# Tuning an antibody against the Patellin-2 GOLD domain

Target, the GOLD domain of Arabidopsis thaliana Patellin-2: EDGVTEAVVKSTSKYTIDLPATEGSTLSWELRVLGADVSYGAQFEPSNEASYTVIVSKNRKVGLTDEPVITDSFKASEAGKVVITIDNQTFKKKKVLYRSKT

Starting antibody Fv, with VH and VL each numbered sequentially: VH: QVQLQQSGPRLVRPSQTLSLTCAISGDSVSNSKQAWSWIRQSPSRGLEWLGRTYFNNNYADDYAVSVKSRITVNPDTSRNQFTLQLNSVTPEDTALYYCARELRVGGRKTGGFDYWGQGTLVTVSS VL: QSALTQPASVSGSPGQSITISCTGTSSDGGRYYGFSWYQQHPDKAPKVLLYEVSKRLSGVSSRFSGSKSGNTASLTISGLQAEDQADYHCSSLKGRTETVFGGGTKLTVL

Modelled complex:
Amino acid sequence: EDGVTEAVVKSTSKYTIDLPATEGSTLSWELRVLGADVSYGAQFEPSNEASYTVIVSKNRKVGLTDEPVITDSFKASEAGKVVITIDNQTFKKKKVLYRSKT
Amino acid sequence: QVQLQQSGPRLVRPSQTLSLTCAISGDSVSNSKQAWSWIRQSPSRGLEWLGRTYFNNNYADDYAVSVKSRITVNPDTSRNQFTLQLNSVTPEDTALYYCARELRVGGRKTGGFDYWGQGTLVTVSS
Amino acid sequence: QSALTQPASVSGSPGQSITISCTGTSSDGGRYYGFSWYQQHPDKAPKVLLYEVSKRLSGVSSRFSGSKSGNTASLTISGLQAEDQADYHCSSLKGRTETVFGGGTKLTVL
């Protein structure tokens, strides 16, 4: 099964994708933003609030004029979730296509 | 021995940006066993934590809700320091500003600030 | 004002024990944890006494001890000495991102 999810990223807005992870698992994902010109970032938020957030990928501009496939992964040393942020600071709506696997 | 040495202007005009620097000796701003915070103190509000920067696979930051829209805390590994930038200040931002080291245990917060800078009294007025 | 409530002042005589409380008061139901205590003499930066409720850093007198019940942390100073006269601040972690401080307690040694 393909498992691709589709979502709209409104103008001047952020969209977040939460990918749960169990302790010791490796989570991988790929995504593509139709409409280009967004910022992408990913972080791991442990379930334990006392644990510091892990920066998987620093926020960065992607796809100024193209729509690259972004691939990333993270091995979780404790339970939590990967939070992916797509930040659309443009005045045009965009569409994100993504899928993940353990 | 860890020491935190602060610098920056002591008078800032309303609507401008308050900028302070905290130079670290005896430790590294990139030390993943620590986090680096700015805290201020005023007679009306007491001690108030403003934000932190820390390294956990890459640099991250957390900011107090009350200042989140105006604050940036930046590490500078080449100079072994971190900075506070607070935009659009008003007289209510007048305070004694401290930088401080926050202890971590592994990947967990402790809440303990074990080293503090000397403090910088910043006055915001016309 | 402060997310953590401390008494404004406490007093004690030399040799006695005193306790200062610090209670998390959450309007949003936030979780308070990782309580720390600081001593601050006039014109000085705060100095950490305890972190994670009851852990002392090296060089801090065993006269300072800490405990917690629910959202209330307590600092106990035993064998009170004149040099203990100072302001005492508590702090707590709140949720994932924030650190919050109490309003401070002035300790007077009689």
């Amino acid at each position: 099964e393909d498992g691709v999810t589709e979502a709209v990223v409104k103008s001047t807005s952020k969209y977040t994708i939460d990918l749960p992870a169990t302790e010791g698992s490796t989570l991988s994902w790929e995504l593509r933003v139709l409409g280009a010109d967004v910022s992408y970032g990913a972080q791991f938020e442990p379930s334990n609030e006392a644990s510091y957030t892990v920066i998987v990928s620093k926020n960065r501009k992607v796809g100024l004029t193209d729509e690259p496939v972004i691939t990333d992964s993270f091995k979780a040393s404790e339970a939590g979730k990967v939070v992916i942020t797509i930040d659309n600071q443009t005045f045009k709506k965009k569409k994100v296509l993504y899928r993940s696997k353990t | 021995q860890v020491q935190l040495q602060q610098s920056g202007p002591r008078l800032v005009r309303p609507s401008q940006t308050l900028s302070l620097t905290c130079a670290i000796s005896g430790d590294s701003v990139s030390n993943s066993k620590q986090a680096w915070s700015w805290i201020r103190q005023s007679p009306s509000r007491g001690l108030e934590w403003l934000g932190r920067t820390y390294f956990n696979n890459n640099y991250a930051d957390d900011y107090a809700v009350s200042v989140k829209s105006r604050i940036t805390v930046n590490p500078d590994t080449s100079r072994n320091q971190f900075t506070l930038q607070l935009n659009s200040v008003t007289p209510e931002d007048t305070a004694l500003y401290y930088c401080a080291r926050e202890l971590r245990v592994g990947g967990r917060k402790t809440g303990g600030f074990d080293y503090w800078g000397q403090g910088t009294l910043v006055t915001v007025s016309s | 004002q402060s997310a953590l409530t401390q008494p404004a002042s406490v007093s004690g005589s030399p040799g006695q024990s005193i306790t200062i409380s610090c209670t998390g008061t959450s309007s949003d139901g936030g979780r308070y944890y990782g309580f720390s205590w600081y001593q601050q003499h006039p014109d000085k930066a705060p100095k950490v006494l305890l972190y994670e409720v009851s852990k002392r850093l090296s060089g801090v007198s065993s006269r300072f001890s800490g405990s917690k019940s629910g959202n209330t942390a307590s600092l106990t100073i035993s064998g009170l000495q004149a040099e203990d006269q100072a302001d005492y601040h508590c702090s707590s972690l709140k949720g994932r991102t924030e650190t919050v401080f109490g309003g401070g307690t002035k300790l007077t040694v009689l």

Every structure and binding verdict here is computed rather than measured.

## VH p.Tyr54Trp and VL p.Gly95Gln

VH Tyr54 in CDR-H2 rests against target Tyr52, and VL Gly95 in CDR-L3 grazes target Glu49. Does enlarging both improve or worsen binding?

Prediction: It worsens greatly.

No reliable binding pose emerges. Either larger side chain might crowd the interface. The starting antibody remains the working design.

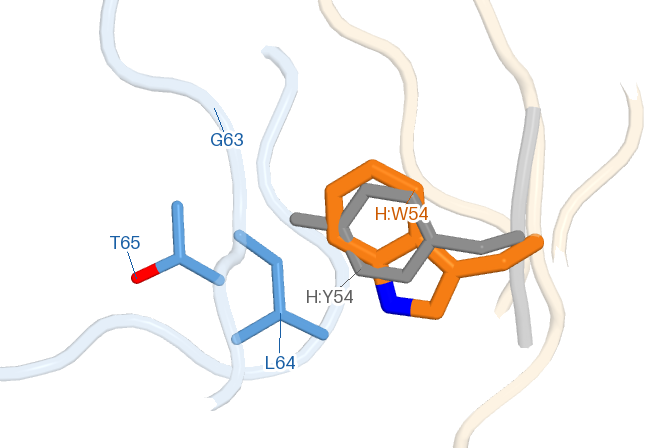
VH p.Tyr54Trp, with the old binder overlaid on the new pose: old side chain gray, new orange, and target Gly63, Leu64 and Thr65 blue. In every panel, a dashed line is a polar contact in that particular model; the discussion ignores those that don't recur across predictions.

## VL p.Arg96Lys

VL Arg96 in CDR-L3 forms a salt bridge with target Glu45 and hydrogen-bonds to the backbone of target Pro46. Does lysine hurt binding?

Prediction: Yes, it hurts.

Lysine lies against target Glu49 instead, and VH Gly107 loses its backbone bond to target Tyr52. Hydrogen bonds gained elsewhere apparently fail to compensate in this setting, and the swap is dropped. Keeping a charge does not guarantee keeping its partner.

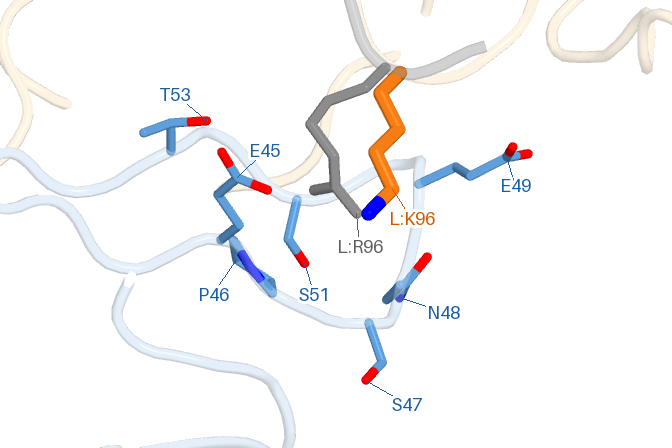
VL p.Arg96Lys, with target residues including Glu45, Pro46 and Glu49.

## VH p.Ala35Met and p.Asn58Asp

VH Ala35 in CDR-H1 touches target Tyr52, while VH Asn58 in CDR-H2 meets target Ile55 and Lys58. Would the antibody bind better or worse after these swaps?

Prediction: Far worse.

Its placement becomes uncertain, and neither swap is kept. Methionine may be too long for the space beside target Tyr52, though the aspartate could also be responsible.

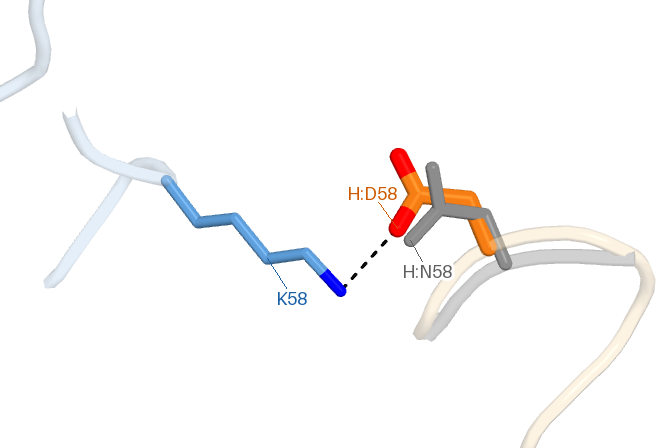
VH p.Asn58Asp and target Lys58, with the old binder overlaid on the new pose.

## VH p.Gly106Ser

VH Gly106 in CDR-H3 has no lasting contact with the target. Is binding enhanced by serine?

Prediction: No, it is sharply diminished.

No dependable pose remains, so glycine stays. Contacts cannot explain this, but the loop may need a backbone bend that glycine adopts more easily.

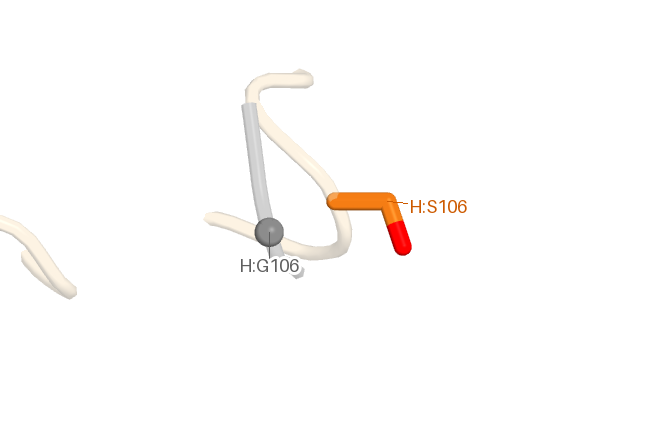
VH p.Gly106Ser, with the old binder overlaid on the new pose and no target residue nearby.

## VH p.Asn31Ser and p.Arg104Pro

VH Asn31 in CDR-H1 makes no persistent target contact, while VH Arg104 in CDR-H3 leans on target Tyr52. After these swaps, does binding go down?

Prediction: Yes, a long way.

The complex has no convincing arrangement, and the pair is discarded. Proline restricts the backbone and might distort CDR-H3 in this sequence context.

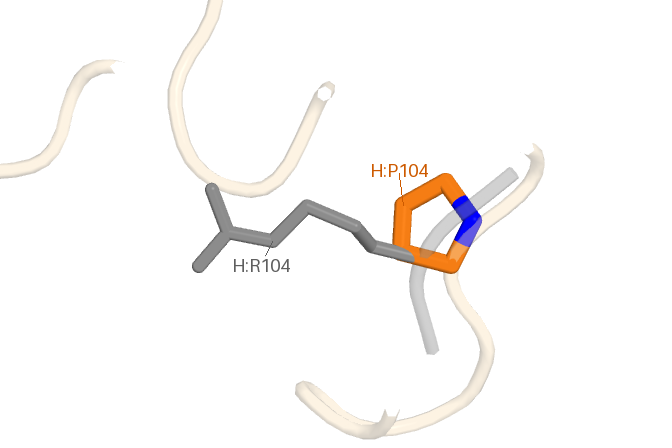
VH p.Arg104Pro, with the old binder overlaid on the new pose and no target residue nearby.

## VH p.Asn31Ser and p.Ala35Pro

Within CDR-H1, VH Asn31 lacks a regular target partner and VH Ala35 touches target Tyr52. Do these swaps improve or worsen binding?

Prediction: They improve it.

VH Ser31 still lacks a partner, and VH Pro35 keeps the contact with target Tyr52. Its compact ring may steady the loop against the tyrosine. Both swaps enter the working design.

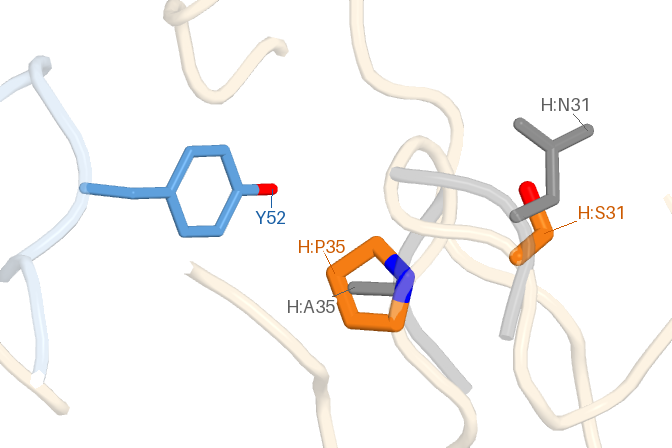
VH p.Ala35Pro and p.Asn31Ser, with target Tyr52.

## VH p.Asn57Val and p.Asn58Glu

In CDR-H2, VH Asn57 touches target Val54 and bonds to the backbone of target Ile55. VH Asn58 meets target Ile55 and Lys58. Does replacing both hurt binding?

Prediction: Yes, it hurts.

Valine retains only target Val54, and glutamate only target Ile55. Farther away, VL Arg31 loses its salt bridge to target Glu49, suggesting that the cost spreads across the interface. Neither swap is kept.

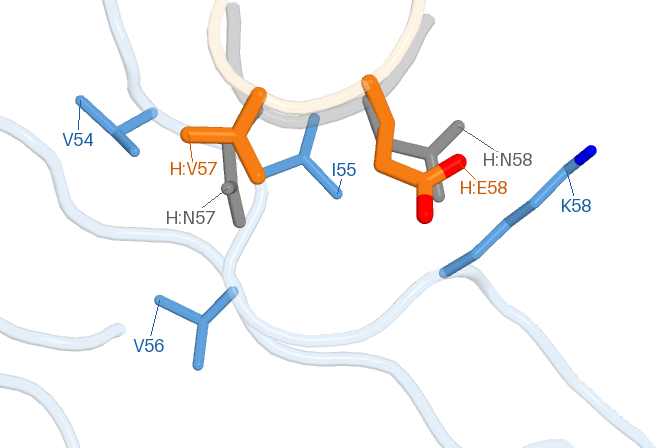
VH p.Asn57Val and p.Asn58Glu, with target Val54, Ile55, Val56 and Lys58.

## VH p.Lys109Leu

VH Lys109 in CDR-H3 hydrogen-bonds to the target backbone at Glu49 and Ala50, and lies against target Ala50 and Tyr52. Would binding be better or worse with leucine?

Prediction: Much worse.

No trustworthy pose is found, so lysine stays. It probably suits this target loop by combining a long hydrocarbon stem with a hydrogen-bonding tip, which leucine lacks.

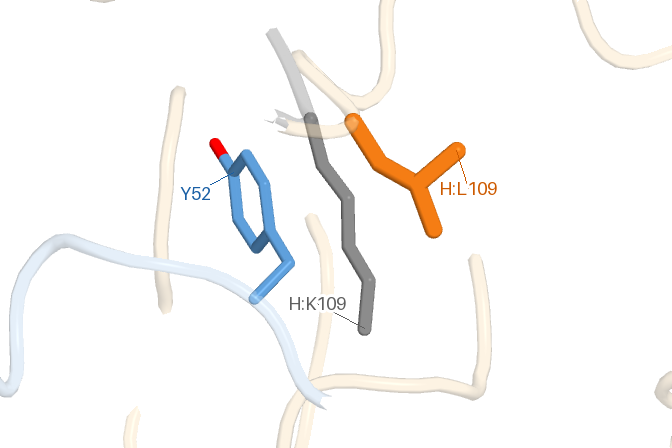
VH p.Lys109Leu and target Tyr52, with the old binder overlaid on the new pose.

## VH p.Asn57Asp, VL p.Arg31Glu and VL p.Tyr33His

VH Asn57 contacts target Val54 and Ile55. In CDR-L1, VL Arg31 pairs with the charge of target Glu49, while VL Tyr33 bonds to that residue's backbone and touches target Ala50. Is binding enhanced in this design?

Prediction: No, it is greatly diminished.

The pose becomes unreliable, and all three swaps are dropped. Repulsion between VL Glu31 and target Glu49 is plausible, but its effect is not isolated.

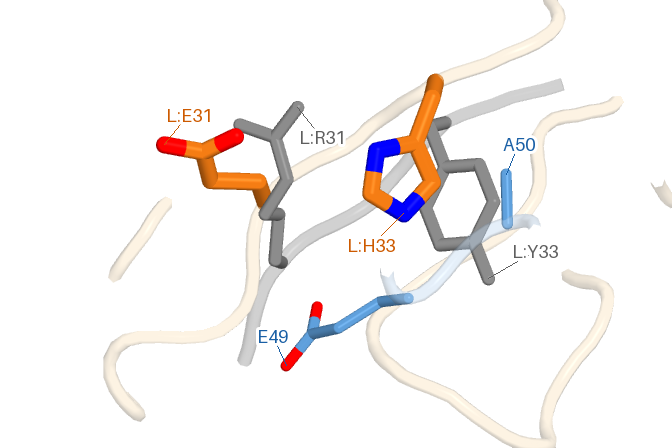
VL p.Tyr33His and p.Arg31Glu, with target Glu49 and Ala50.

## VH p.Gln34Glu

VH Gln34 in CDR-H1 has no consistent target contact. Does binding go down with a negative charge here?

Prediction: No, it stays about level.

Glutamate finds no steady partner either, which may explain the tolerance, although VH Gly107 loses its backbone bond to target Tyr52. The working design is unchanged.

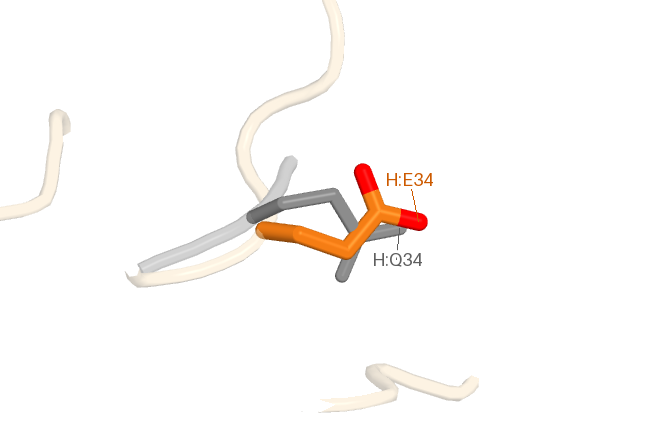
VH p.Gln34Glu, with no target residue close enough to draw.

## VH p.Tyr54Gln and VL p.Gly95Asn

VH Tyr54 sits against target Tyr52, and VL Gly95 brushes target Glu49. Do amide side chains here improve or worsen binding?

Prediction: They worsen it.

Both contacts persist, but VH Asn56 loses its hold on target Tyr52, Thr53 and Val54. Glutamine may be a poorer partner for the tyrosine than an aromatic ring, or the VL glycine may matter. The pair is set aside.

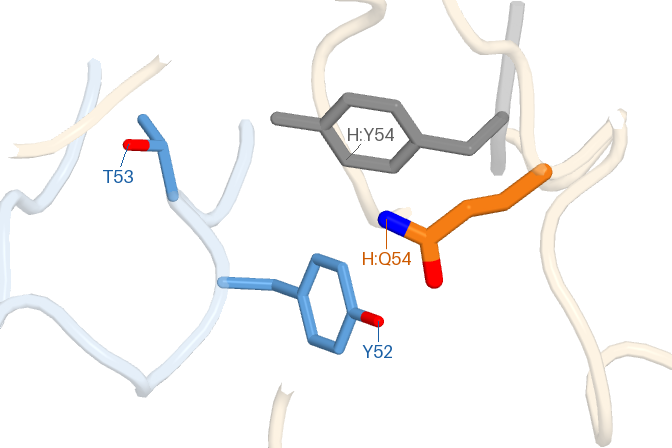
VH p.Tyr54Gln, with target Tyr52 and Thr53.

## VH p.Arg104Pro

VH Arg104 leans on target Tyr52 in the working design, which now carries VH Ser31 and Pro35. Does proline at VH 104 hurt binding?

Prediction: No, binding is essentially unchanged.

Proline gives up target Tyr52, but VH Lys33 takes up contact with it, perhaps compensating. The swap is not adopted. This design differs from the earlier VH p.Asn31Ser and p.Arg104Pro pair only by VH Pro35, so that residue strongly helps predicted binding in this background.

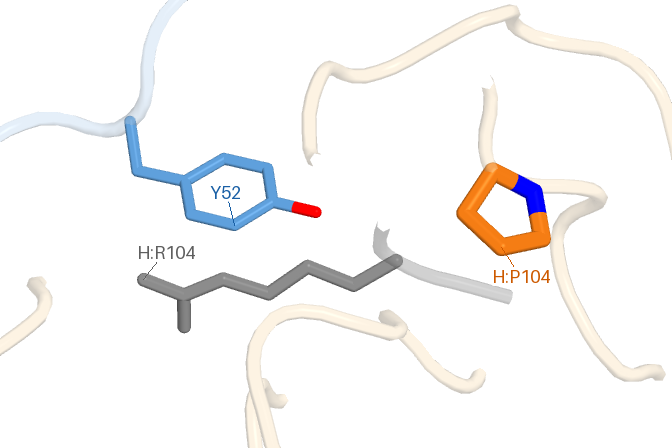
VH p.Arg104Pro, with target Tyr52.

## VH p.Tyr59Leu and p.Arg104Val

VH Tyr59 in CDR-H2 skims target Ile55 and Lys58, and VH Arg104 touches target Tyr52. Would the antibody bind better or worse with these branched, nonpolar side chains?

Prediction: Neither, it should be similar.

Leucine settles against target Tyr52 and Val54, while valine hardly reaches Tyr52. VH Asn58 and Ala60 gain backbone bonds to the target, but VH Asn56 loses hydrogen bonds and VH Pro35 loses its contact. These changes seem to cancel, and neither swap is kept.

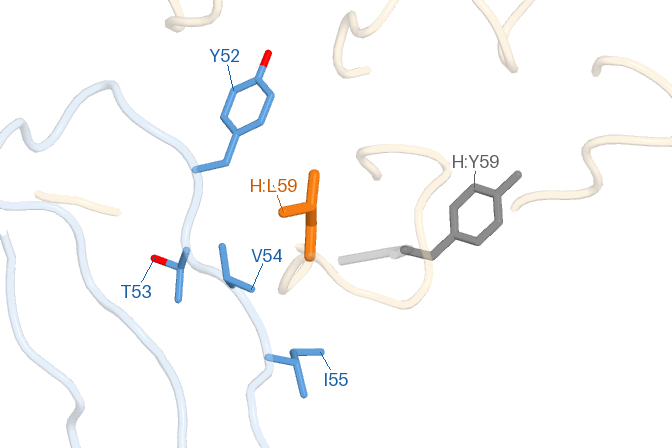
VH p.Tyr59Leu and target Tyr52 through Ile55, with the old binder overlaid on the new pose.

## VH p.Asn57Trp, VH p.Lys109Glu and VL p.Tyr33His

VH Asn57 meets target Val54 and Ile55, while VH Lys109 and VL Tyr33 both bond to the backbone of target Glu49. Is binding enhanced by these swaps?

Prediction: No, it is severely diminished.

No clear pose survives, and the set is rejected. Glutamate cannot donate lysine's side-chain hydrogen bond and may repel target Glu49, though the other swaps could contribute.

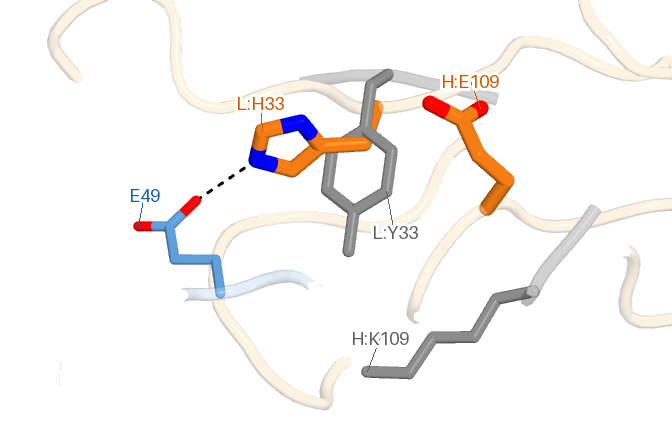
VH p.Lys109Glu, VL p.Tyr33His and target Glu49, with the old binder overlaid on the new pose.

## VH p.Asn57Pro

VH Asn57 touches target Val54 and hydrogen-bonds to the backbone of target Ile55. With proline here, does binding go down?

Prediction: No, it goes up slightly.

Proline only grazes target Ile55 and Lys58, and VH Asn56 loses contacts. In exchange, VH Asn58 bonds backbone to backbone with target Ile55, and VH Tyr59 covers target Tyr52 and Val54. Proline probably works by reshaping CDR-H2. It joins the working design.

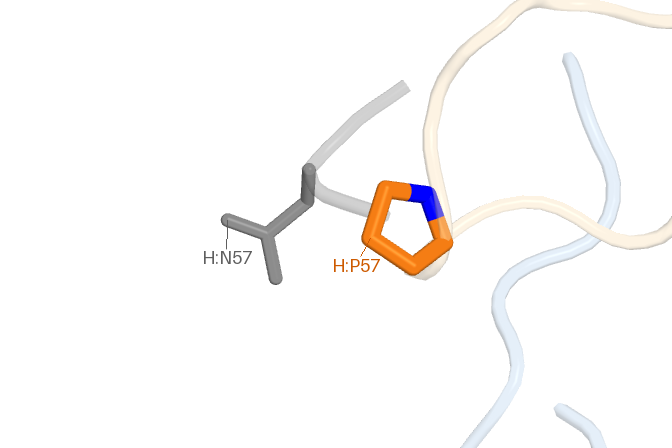
VH p.Asn57Pro, with the old binder overlaid on the new pose and no target residue nearby.

## VH p.Tyr54Phe, VH p.Arg108Leu and VL p.Arg96Lys

VH Tyr54 touches target Tyr52, VH Arg108 in CDR-H3 touches target Ala50, and VL Arg96 holds target Glu45 and Pro46. Does this combination improve or worsen binding?

Prediction: It improves it.

Phenylalanine keeps an aromatic ring against target Tyr52, where VH Arg52 and Arg104 also gain contact. Leucine meets target Ser51. Lysine touches target Glu49 and this time retains the salt bridge to target Glu45, which may be why it is tolerated here. No single swap can claim the gain, and all three are kept.

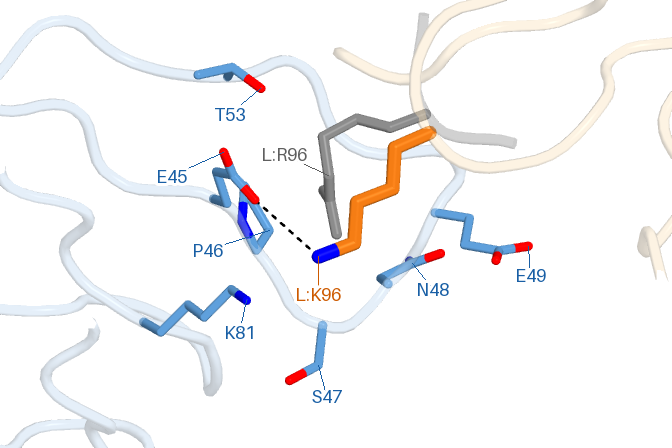
VL p.Arg96Lys, with target residues including Glu45, Pro46 and Glu49.

## What the target wants

The best design carries VH p.Asn31Ser, p.Ala35Pro, p.Tyr54Phe, p.Asn57Pro and p.Arg108Leu, plus VL p.Arg96Lys. It is predicted to bind far better than the starting antibody, through a confidently modelled interface.

Final sequence: VH: QVQLQQSGPRLVRPSQTLSLTCAISGDSVSSSKQPWSWIRQSPSRGLEWLGRTFFNPNYADDYAVSVKSRITVNPDTSRNQFTLQLNSVTPEDTALYYCARELRVGGLKTGGFDYWGQGTLVTVSS VL: QSALTQPASVSGSPGQSITISCTGTSSDGGRYYGFSWYQQHPDKAPKVLLYEVSKRLSGVSSRFSGSKSGNTASLTISGLQAEDQADYHCSSLKGKTETVFGGGTKLTVL

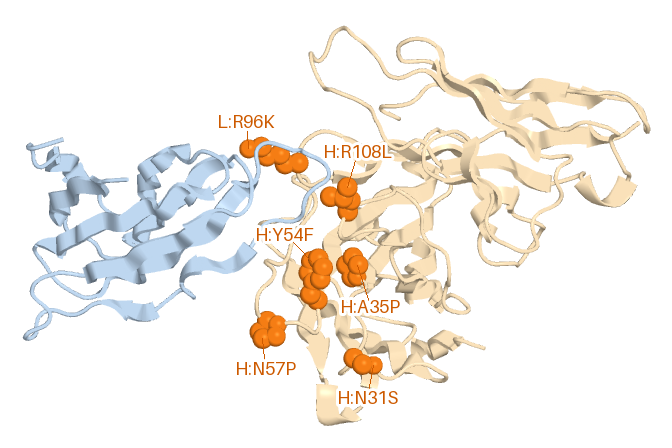
The final complex, with the target pale blue, the binder pale orange and the changed side chains as orange spheres.

The predictions favor surrounding target Tyr52 with a compact proline at VH 35, aromatic rings at VH 54 and 59, and a hydrogen-bonding glutamate at VH 102. VH Arg52 and Arg104 add packing, though the latter appears replaceable in some contexts. Next to this site, they favor a CDR-H2 shape that lets VH Asn58 and Ala60 pair backbones with target Ile55 and Thr53.

Toward the target's acidic patch, they favor VH Lys109 and VL Tyr33 bonding to the backbone of target Glu49, and positive side chains at VL 31 and 96 pairing with target Glu49 and Glu45, respectively.

They disfavor serine at VH 106 and leucine at VH 109. On the weaker evidence of combined swaps, they also disfavor acidic residues facing target Glu49, methionine at VH 35, tryptophan or glutamine at VH 54, and larger replacements for VL Gly95.